# Minibinder mutations against a Phenylobacterium CheY-like receiver domain

The target is a response regulator receiver domain protein (CheY-like receiver) from Phenylobacterium.

Target sequence: MSPPLAEVPQLIAVIEDDRAVLDALEFALETQGYAVCAFEGGRQALSSGSIDEADCLVIDYAMPDIDGIALLQALRQRGLTCPAIIIASTPTPQCRKGAAALHAQLLEKPLMQDVLGERIRQVLAPR

Starting binder sequence: QDELEILEKEFWRLMELVKEIKKSFKKDKKSPSEEEIKELLKNAISLYITLYQMLKDDDPVSEEELEELLEEFFKNFEKFEKKVKEYLKQ

Modelled complex:
């Protein structure tokens, strides 16, 4: 069963507290053919039911309300199992361990070229 | 700071150009010009996000790296803008 390729674009949830970055990420992914649900922070993402429909999560690590690893852990406990990509500037060993424990991909800033788009395609590729 | 403000203005111009070119990309068929414009667009957005975060975080990243990325952004944007304008003239 492979419904994502039929009629509906795959939905990427982007969680980033900086609106300018969030808008740029949303724009980038939409130009690549994805639907995007955008959240300005971890608490907004946690309070939303729409994130449950995401096919992939893109989460900025450094957010003032809740860091990206803690957010992903909470979403996993809530039942979300879709692939996740954590974006971090200088990931600490704790961040790396957390991402690995949650089976999330880790991308280090700066994001050169289309690294994010390539990783999203990779985690969403059919088997 | 002034660099961040300039960068934000350039990104706004990028978004306006994309709105115009999206209307022209209809037709079903991809062309080499469309593919080149899309690649330049992806590069511009990626560079913008990286530069914006480096400048916004006030993180002491290598000043040499910052200057190199800024130069790359503006060179890539100049190419993008030129290609978009050429495409729209057709």
């Amino acid at each position: 069963m492979s419904p994502p390729l039929a009629e509906v674009p795959q939905l990427i949830a982007v969680i980033e507290d900086d609106r300018a970055v969030l808008d740029a990420l949303e724009f980038a992914l939409e130009t690549q053919g994805y639907a995007v649900c955008a959240f300005e922070g971890g608490r907004q993402a946690l309070s939303s039911g729409s994130i449950d429909e995401a096919d992939c999560l893109v989460i900025d690590y450094a957010m003032p309300d809740i860091d990206g690893i803690a957010l992903l852990q909470a979403l996993r406990q809530r039942g979300l199992t879709c692939p996740a990509i954590i974006i971090a500037s200088t990931p600490t060993p704790q961040c790396r361990k957390g991402a690995a424990a949650l089976h999330a991909q880790l991308l280090e800033k700066p994001l050169m070229q289309d690294v994010l788009g390539e990783r999203i395609r990779q985690v969403l590729a059919p088997r | 700071q002034d660099e961040l403000e300039i960068l934000e203005k350039e990104f706004w111009r990028l978004m306006e150009l994309v709105k115009e070119i999206k209307k022209s990309f209809k037709k079903d068929k991809k062309s080499p010009s469309e593919e080149e414009i899309k690649e330049l667009l992806k590069n511009a957005i990626s560079l913008y996000i990286t530069l914006y975060q480096m400048l916004k975080d006030d993180d002491p990243v290598s000043e040499e790296e910052l200057e190199e990325l800024l130069e790359e952004f503006f060179k890539n944007f100049e190419k993008f803008e030129k290609k978009v304008k050429e495409y729209l003239k057709q």

Every structure and binding outcome described here is a computational prediction, not a measurement.

## Trial 1: T50->K

Per the model, T50->K probably impairs recognition of the target. It replaces a small polar side chain in the binder's second helix with a long, positively charged one. Neither version has a reliable placement on the target, so contacts cannot explain the drop. The starting design remains the baseline.

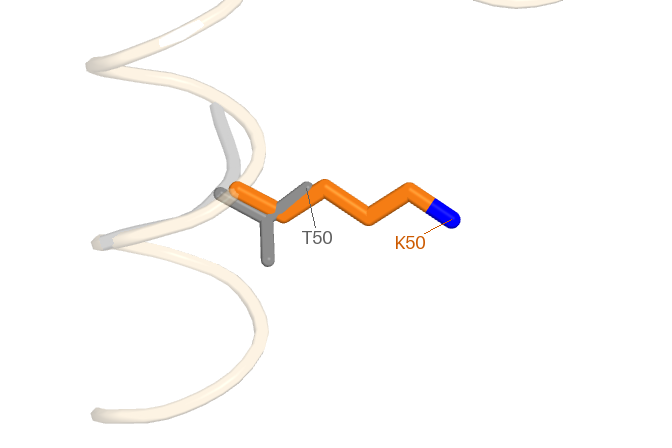
T50->K, with the old binder laid onto the new pose and no target residue near enough to draw; close-ups show the old side chain in gray, the new in orange and target residues in blue. These views use one predicted model apiece and draw its polar contacts as dashes; the description keeps to bonds found in a majority of the models.

## Trial 2: I45->V

It would seem that I45->V leaves predicted affinity about where it was. Valine keeps the branched, hydrophobic character of this helix 2 residue with one carbon fewer. The binding mode stays uncertain, so the trial says little about the position's needs, and I45 is retained.

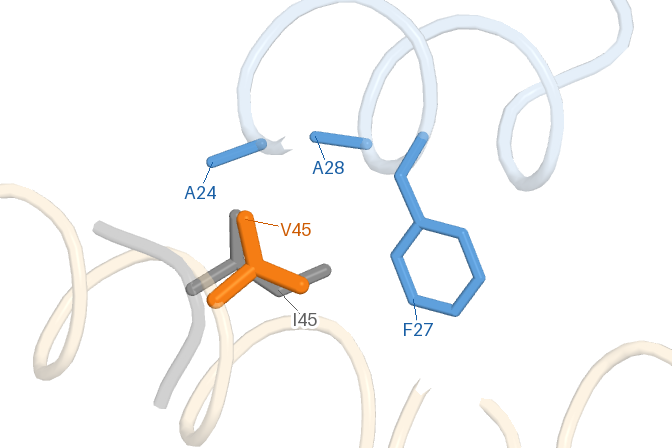
I45->V, shown with target residues A24, F27 and A28.

## Trial 3: S46->T

The computed effect of S46->T on binding is favorable. The previously unsettled binder now takes a defined position, with T46 in helix 2 resting against the target's loop residue Q113. Threonine keeps the hydroxyl and adds a methyl group, which may offer that loop a little more packing surface. T46 joins the baseline.

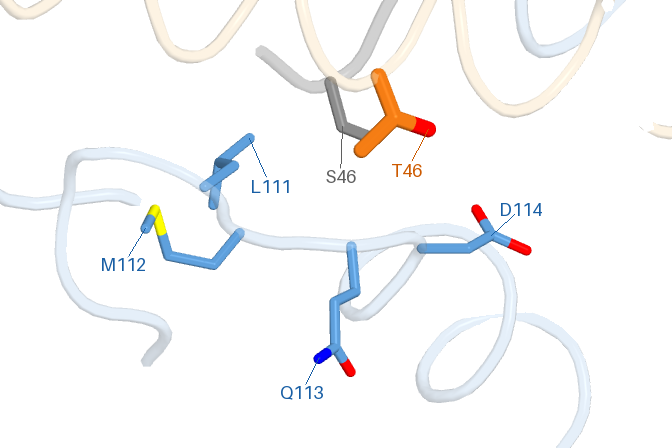
S46->T, shown with target residues L111, M112, Q113 and D114.

## Trial 4: T50->I

As modelled, T50->I is a large loss for binding. The binder's T50 lies against target P110 and M112 and hydrogen-bonds to the backbone of L111. Isoleucine is bulkier and cannot form that bond, and the complex becomes uncertain. Since lysine also fared worse, the site appears to suit a small polar residue. T50 stays.

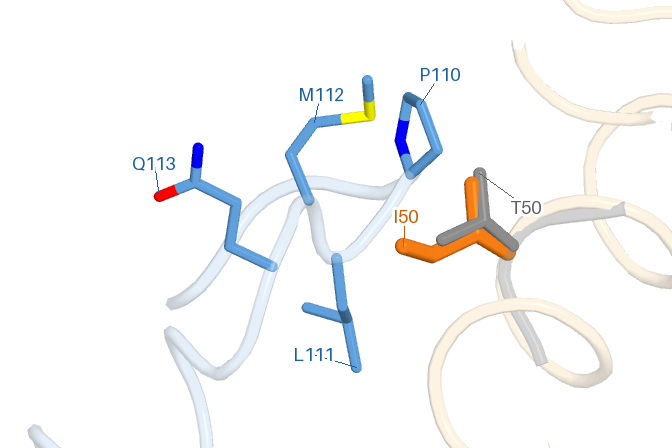
T50->I, shown with target residues P110, L111, M112 and Q113.

## Trial 5: Y52->F

Y52->F is worth a look, because it is predicted to impair binding severely. In helix 2, Y52 hydrogen-bonds to target D18 and packs against D18, A20 and V21. With phenylalanine, the model finds no dependable arrangement. One possibility is that a rigid ring sits poorly beside the acidic D18 unless it carries a hydroxyl. The mutation is dropped.

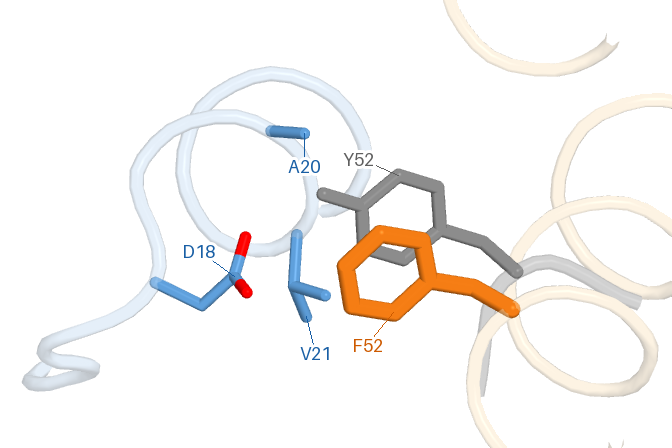
Y52->F, shown with target residues D18, A20 and V21.

## Trial 6: Q53->N

Per the model, Q53->N probably weakens recognition of the target a great deal. The binder's Q53 extends from helix 2 to meet target K109 and P110 and hydrogen-bond to the L111 backbone. Asparagine has the same amide on a shorter stalk, and the defined pose disappears, suggesting that reach matters here. The baseline keeps Q53.

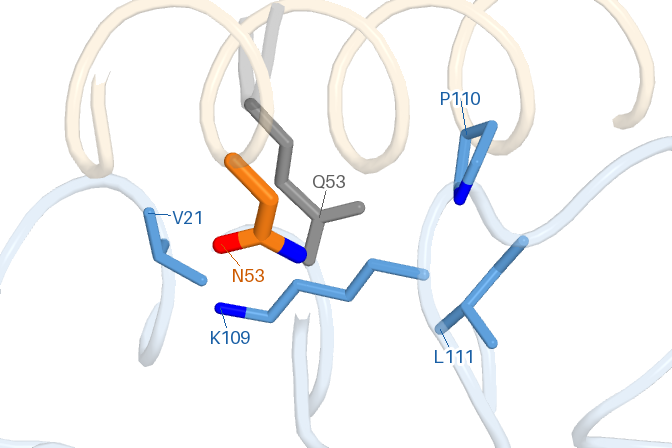
Q53->N, shown with target residues V21, K109, P110 and L111.

## Trial 7: L41->I

It would seem that L41->I leaves computed affinity much lower. L41, in helix 2, only grazes target F27 and T31, yet its isomer leaves the binder without a reliable placement. Such light contacts do not explain the loss, though isoleucine's branch near the backbone could disturb the helix or its packing. L41 is kept.

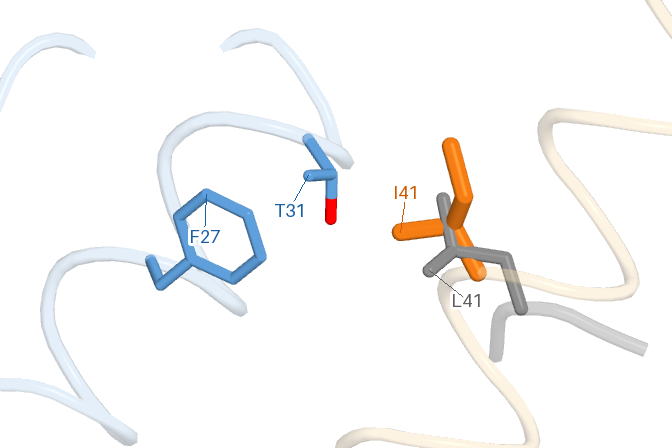
L41->I, shown with target residues F27 and T31.

## Trial 8: E65->Y

The predicted effect of E65->Y on binding is unfavorable. E65, in the binder's third helix, just brushes target M112. An aromatic ring might in principle pack well against methionine, but the mutant has no trustworthy pose. The faint original contact offers no clear reason, and the baseline is unchanged.

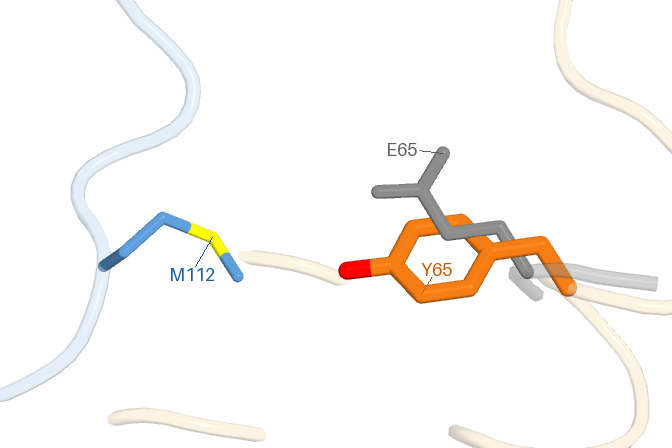
E65->Y, shown with target residue M112.

## Trial 9: M15->K

As modelled, M15->K is a large gain for binding. M15, in the binder's first helix, packs against target F27. Lysine preserves that contact and adds a salt bridge to target D23. It likely suits the site because its hydrocarbon stem can lie along the ring while its charged tip reaches the acid. K15 is carried forward alongside T46.

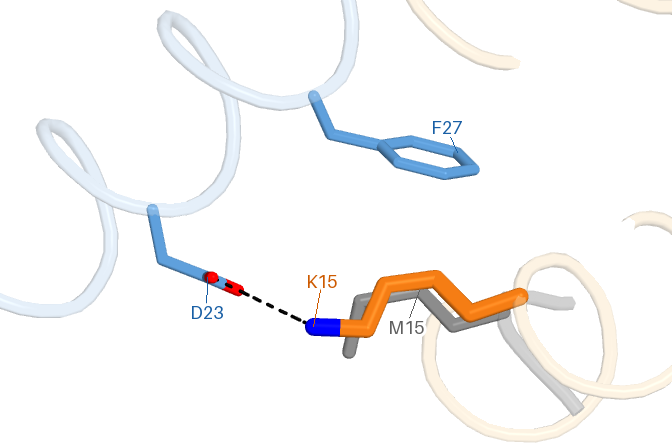
M15->K, shown with target residues D23 and F27.

## Trial 10: K56->A

K56->A is worth a look, because it hardly moves predicted binding. K56, in helix 2, makes only glancing contact with target D18, and alanine makes no lasting contact at all. In this baseline, the lysine apparently contributes little despite the opposite charge nearby. With nothing gained, K56 stays.

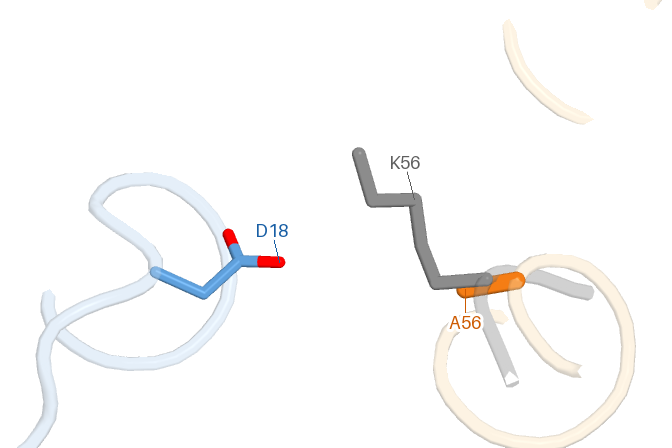
K56->A, shown with target residue D18.

## Trial 11: K15->A

Per the model, K15->A probably does heavy damage to recognition of the target. Alanine has neither the charge to pair with target D23 nor the length to cover F27, and the binder's placement becomes uncertain. Together with the methionine result, this suggests that position 15 benefits from a long, positive side chain. K15 is retained.

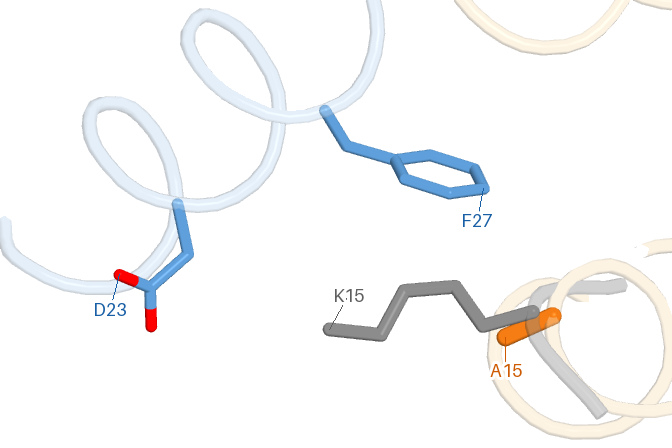
K15->A, shown with target residues D23 and F27.

## Trial 12: I49->T

It would seem that I49->T leaves predicted affinity far lower. The binder's I49 sits in helix 2 against A24 and L25, nonpolar residues on a target helix. Threonine is smaller and brings a hydroxyl to that greasy surface, which plausibly explains why no well-defined complex remains. The mutation is not kept.

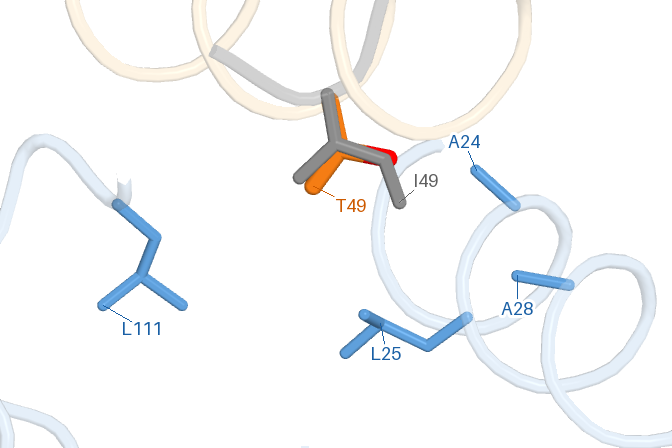
I49->T, shown with target residues A24, L25, A28 and L111.

## Trial 13: Y52->M

The computed effect of Y52->M on binding is favorable. In the current baseline, Y52 packs against target A20 and V21 but no longer shows its hydrogen bond to D18. Methionine touches A20 and V21 only lightly, and the binder's T50 also loses its packing against target L111.

These thinner contacts do not explain the gain. Given the phenylalanine result, a flexible chain may be easier to accommodate here than a bare ring, and the hydroxyl appears dispensable once the ring is gone. M52 joins the baseline.

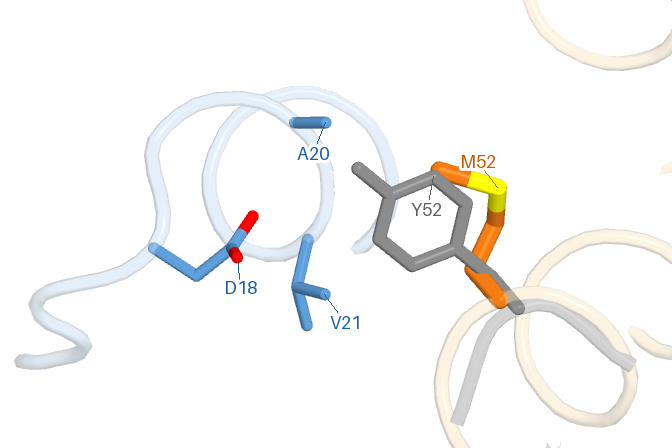
Y52->M, shown with target residues D18, A20 and V21.

## Trial 14: E8->I

As modelled, E8->I is a non-event for binding. E8, in helix 1, skims target A20, whereas isoleucine finds no persistent partner. Elsewhere, the binder's L69 comes to rest against target M112, with no net benefit. Position 8 seems peripheral, and E8 is retained.

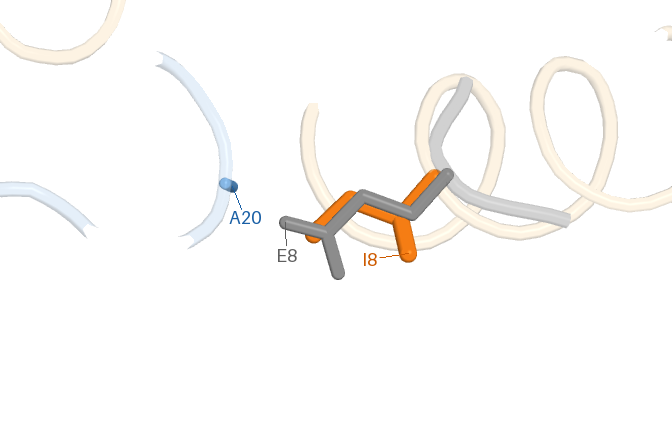
E8->I, shown with target residue A20.

## Trial 15: T46->S

T46->S is worth a look, because this reversal leaves predicted binding about the same. T46 packs against target Q113 and D114. Serine gives up D114, keeps Q113 and adds a hydrogen bond to the Q113 backbone, which may compensate. Threonine's earlier advantage seems to depend on context, perhaps mattering less now that K15 and M52 are present. The baseline keeps T46.

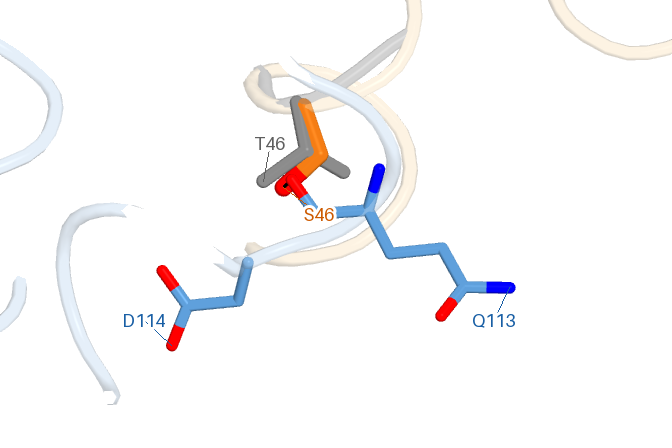
T46->S, shown with target residues Q113 and D114.

## Trial 16: E71->K

Per the model, E71->K probably leaves recognition of the target intact. Neither side chain at this helix 3 position stays in contact with the target, which is presumably why reversing the charge matters so little. The mutation is not adopted.

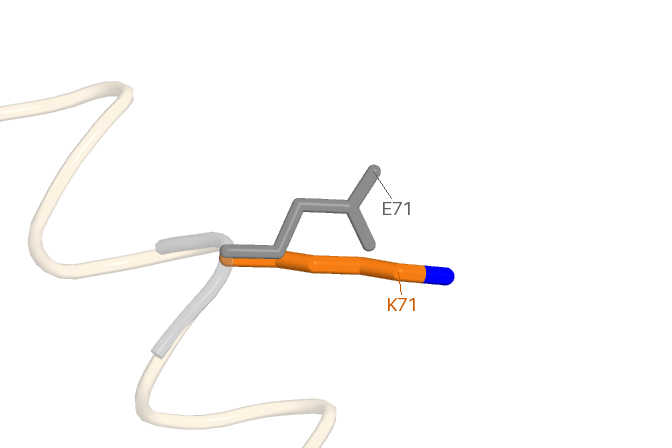
E71->K, with no target residue near enough to draw.

## The final design

The best design overall is M15->K + S46->T + Y52->M. It is predicted to bind far better than the starting design, and its interface is modelled with confidence.

Final binder sequence: QDELEILEKEFWRLKELVKEIKKSFKKDKKSPSEEEIKELLKNAITLYITLMQMLKDDDPVSEEELEELLEEFFKNFEKFEKKVKEYLKQ

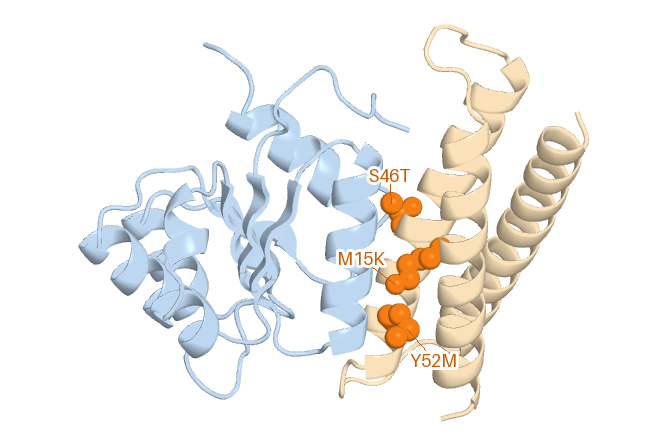
The whole final complex, with the target in pale blue, the binder in pale orange and the side chains that differ from the start as orange spheres.

## What this target wants from a binder

The predictions favor hydrophobic cover for the target's helical face. The binder's I49 meets target A24 and L25, I45 meets F27, A28 and T31, and L41 meets T31. Binder residues F11, V18 and Y48, all untested, add packing around A24 and F27. Beside this patch, binder position 15 does best with a long, positive side chain that lies on F27 and pairs with D23.

Along the target's K109 to D114 loop, the predictions favor polar side chains of the proper length. The binder's T50 and Q53 both hydrogen-bond to the L111 backbone and, with M54, pack against P110. Position 46 accepts threonine or serine in the improved design.

At binder position 52, flexible methionine is preferred despite its light contact. The binder's K56 forms a salt bridge with target D18 in the final model, though it was dispensable in an earlier baseline. The binder's K42 packs against target D114 but lies near the like-charged R121, a possible repulsion that remains untested.

The predictions argue against alanine at binder position 15, isoleucine at 41, threonine at 49, lysine or isoleucine at 50, phenylalanine at 52, asparagine at 53 and tyrosine at 65. Several of these swaps look conservative, so similar chemistry alone is a poor guide at this interface.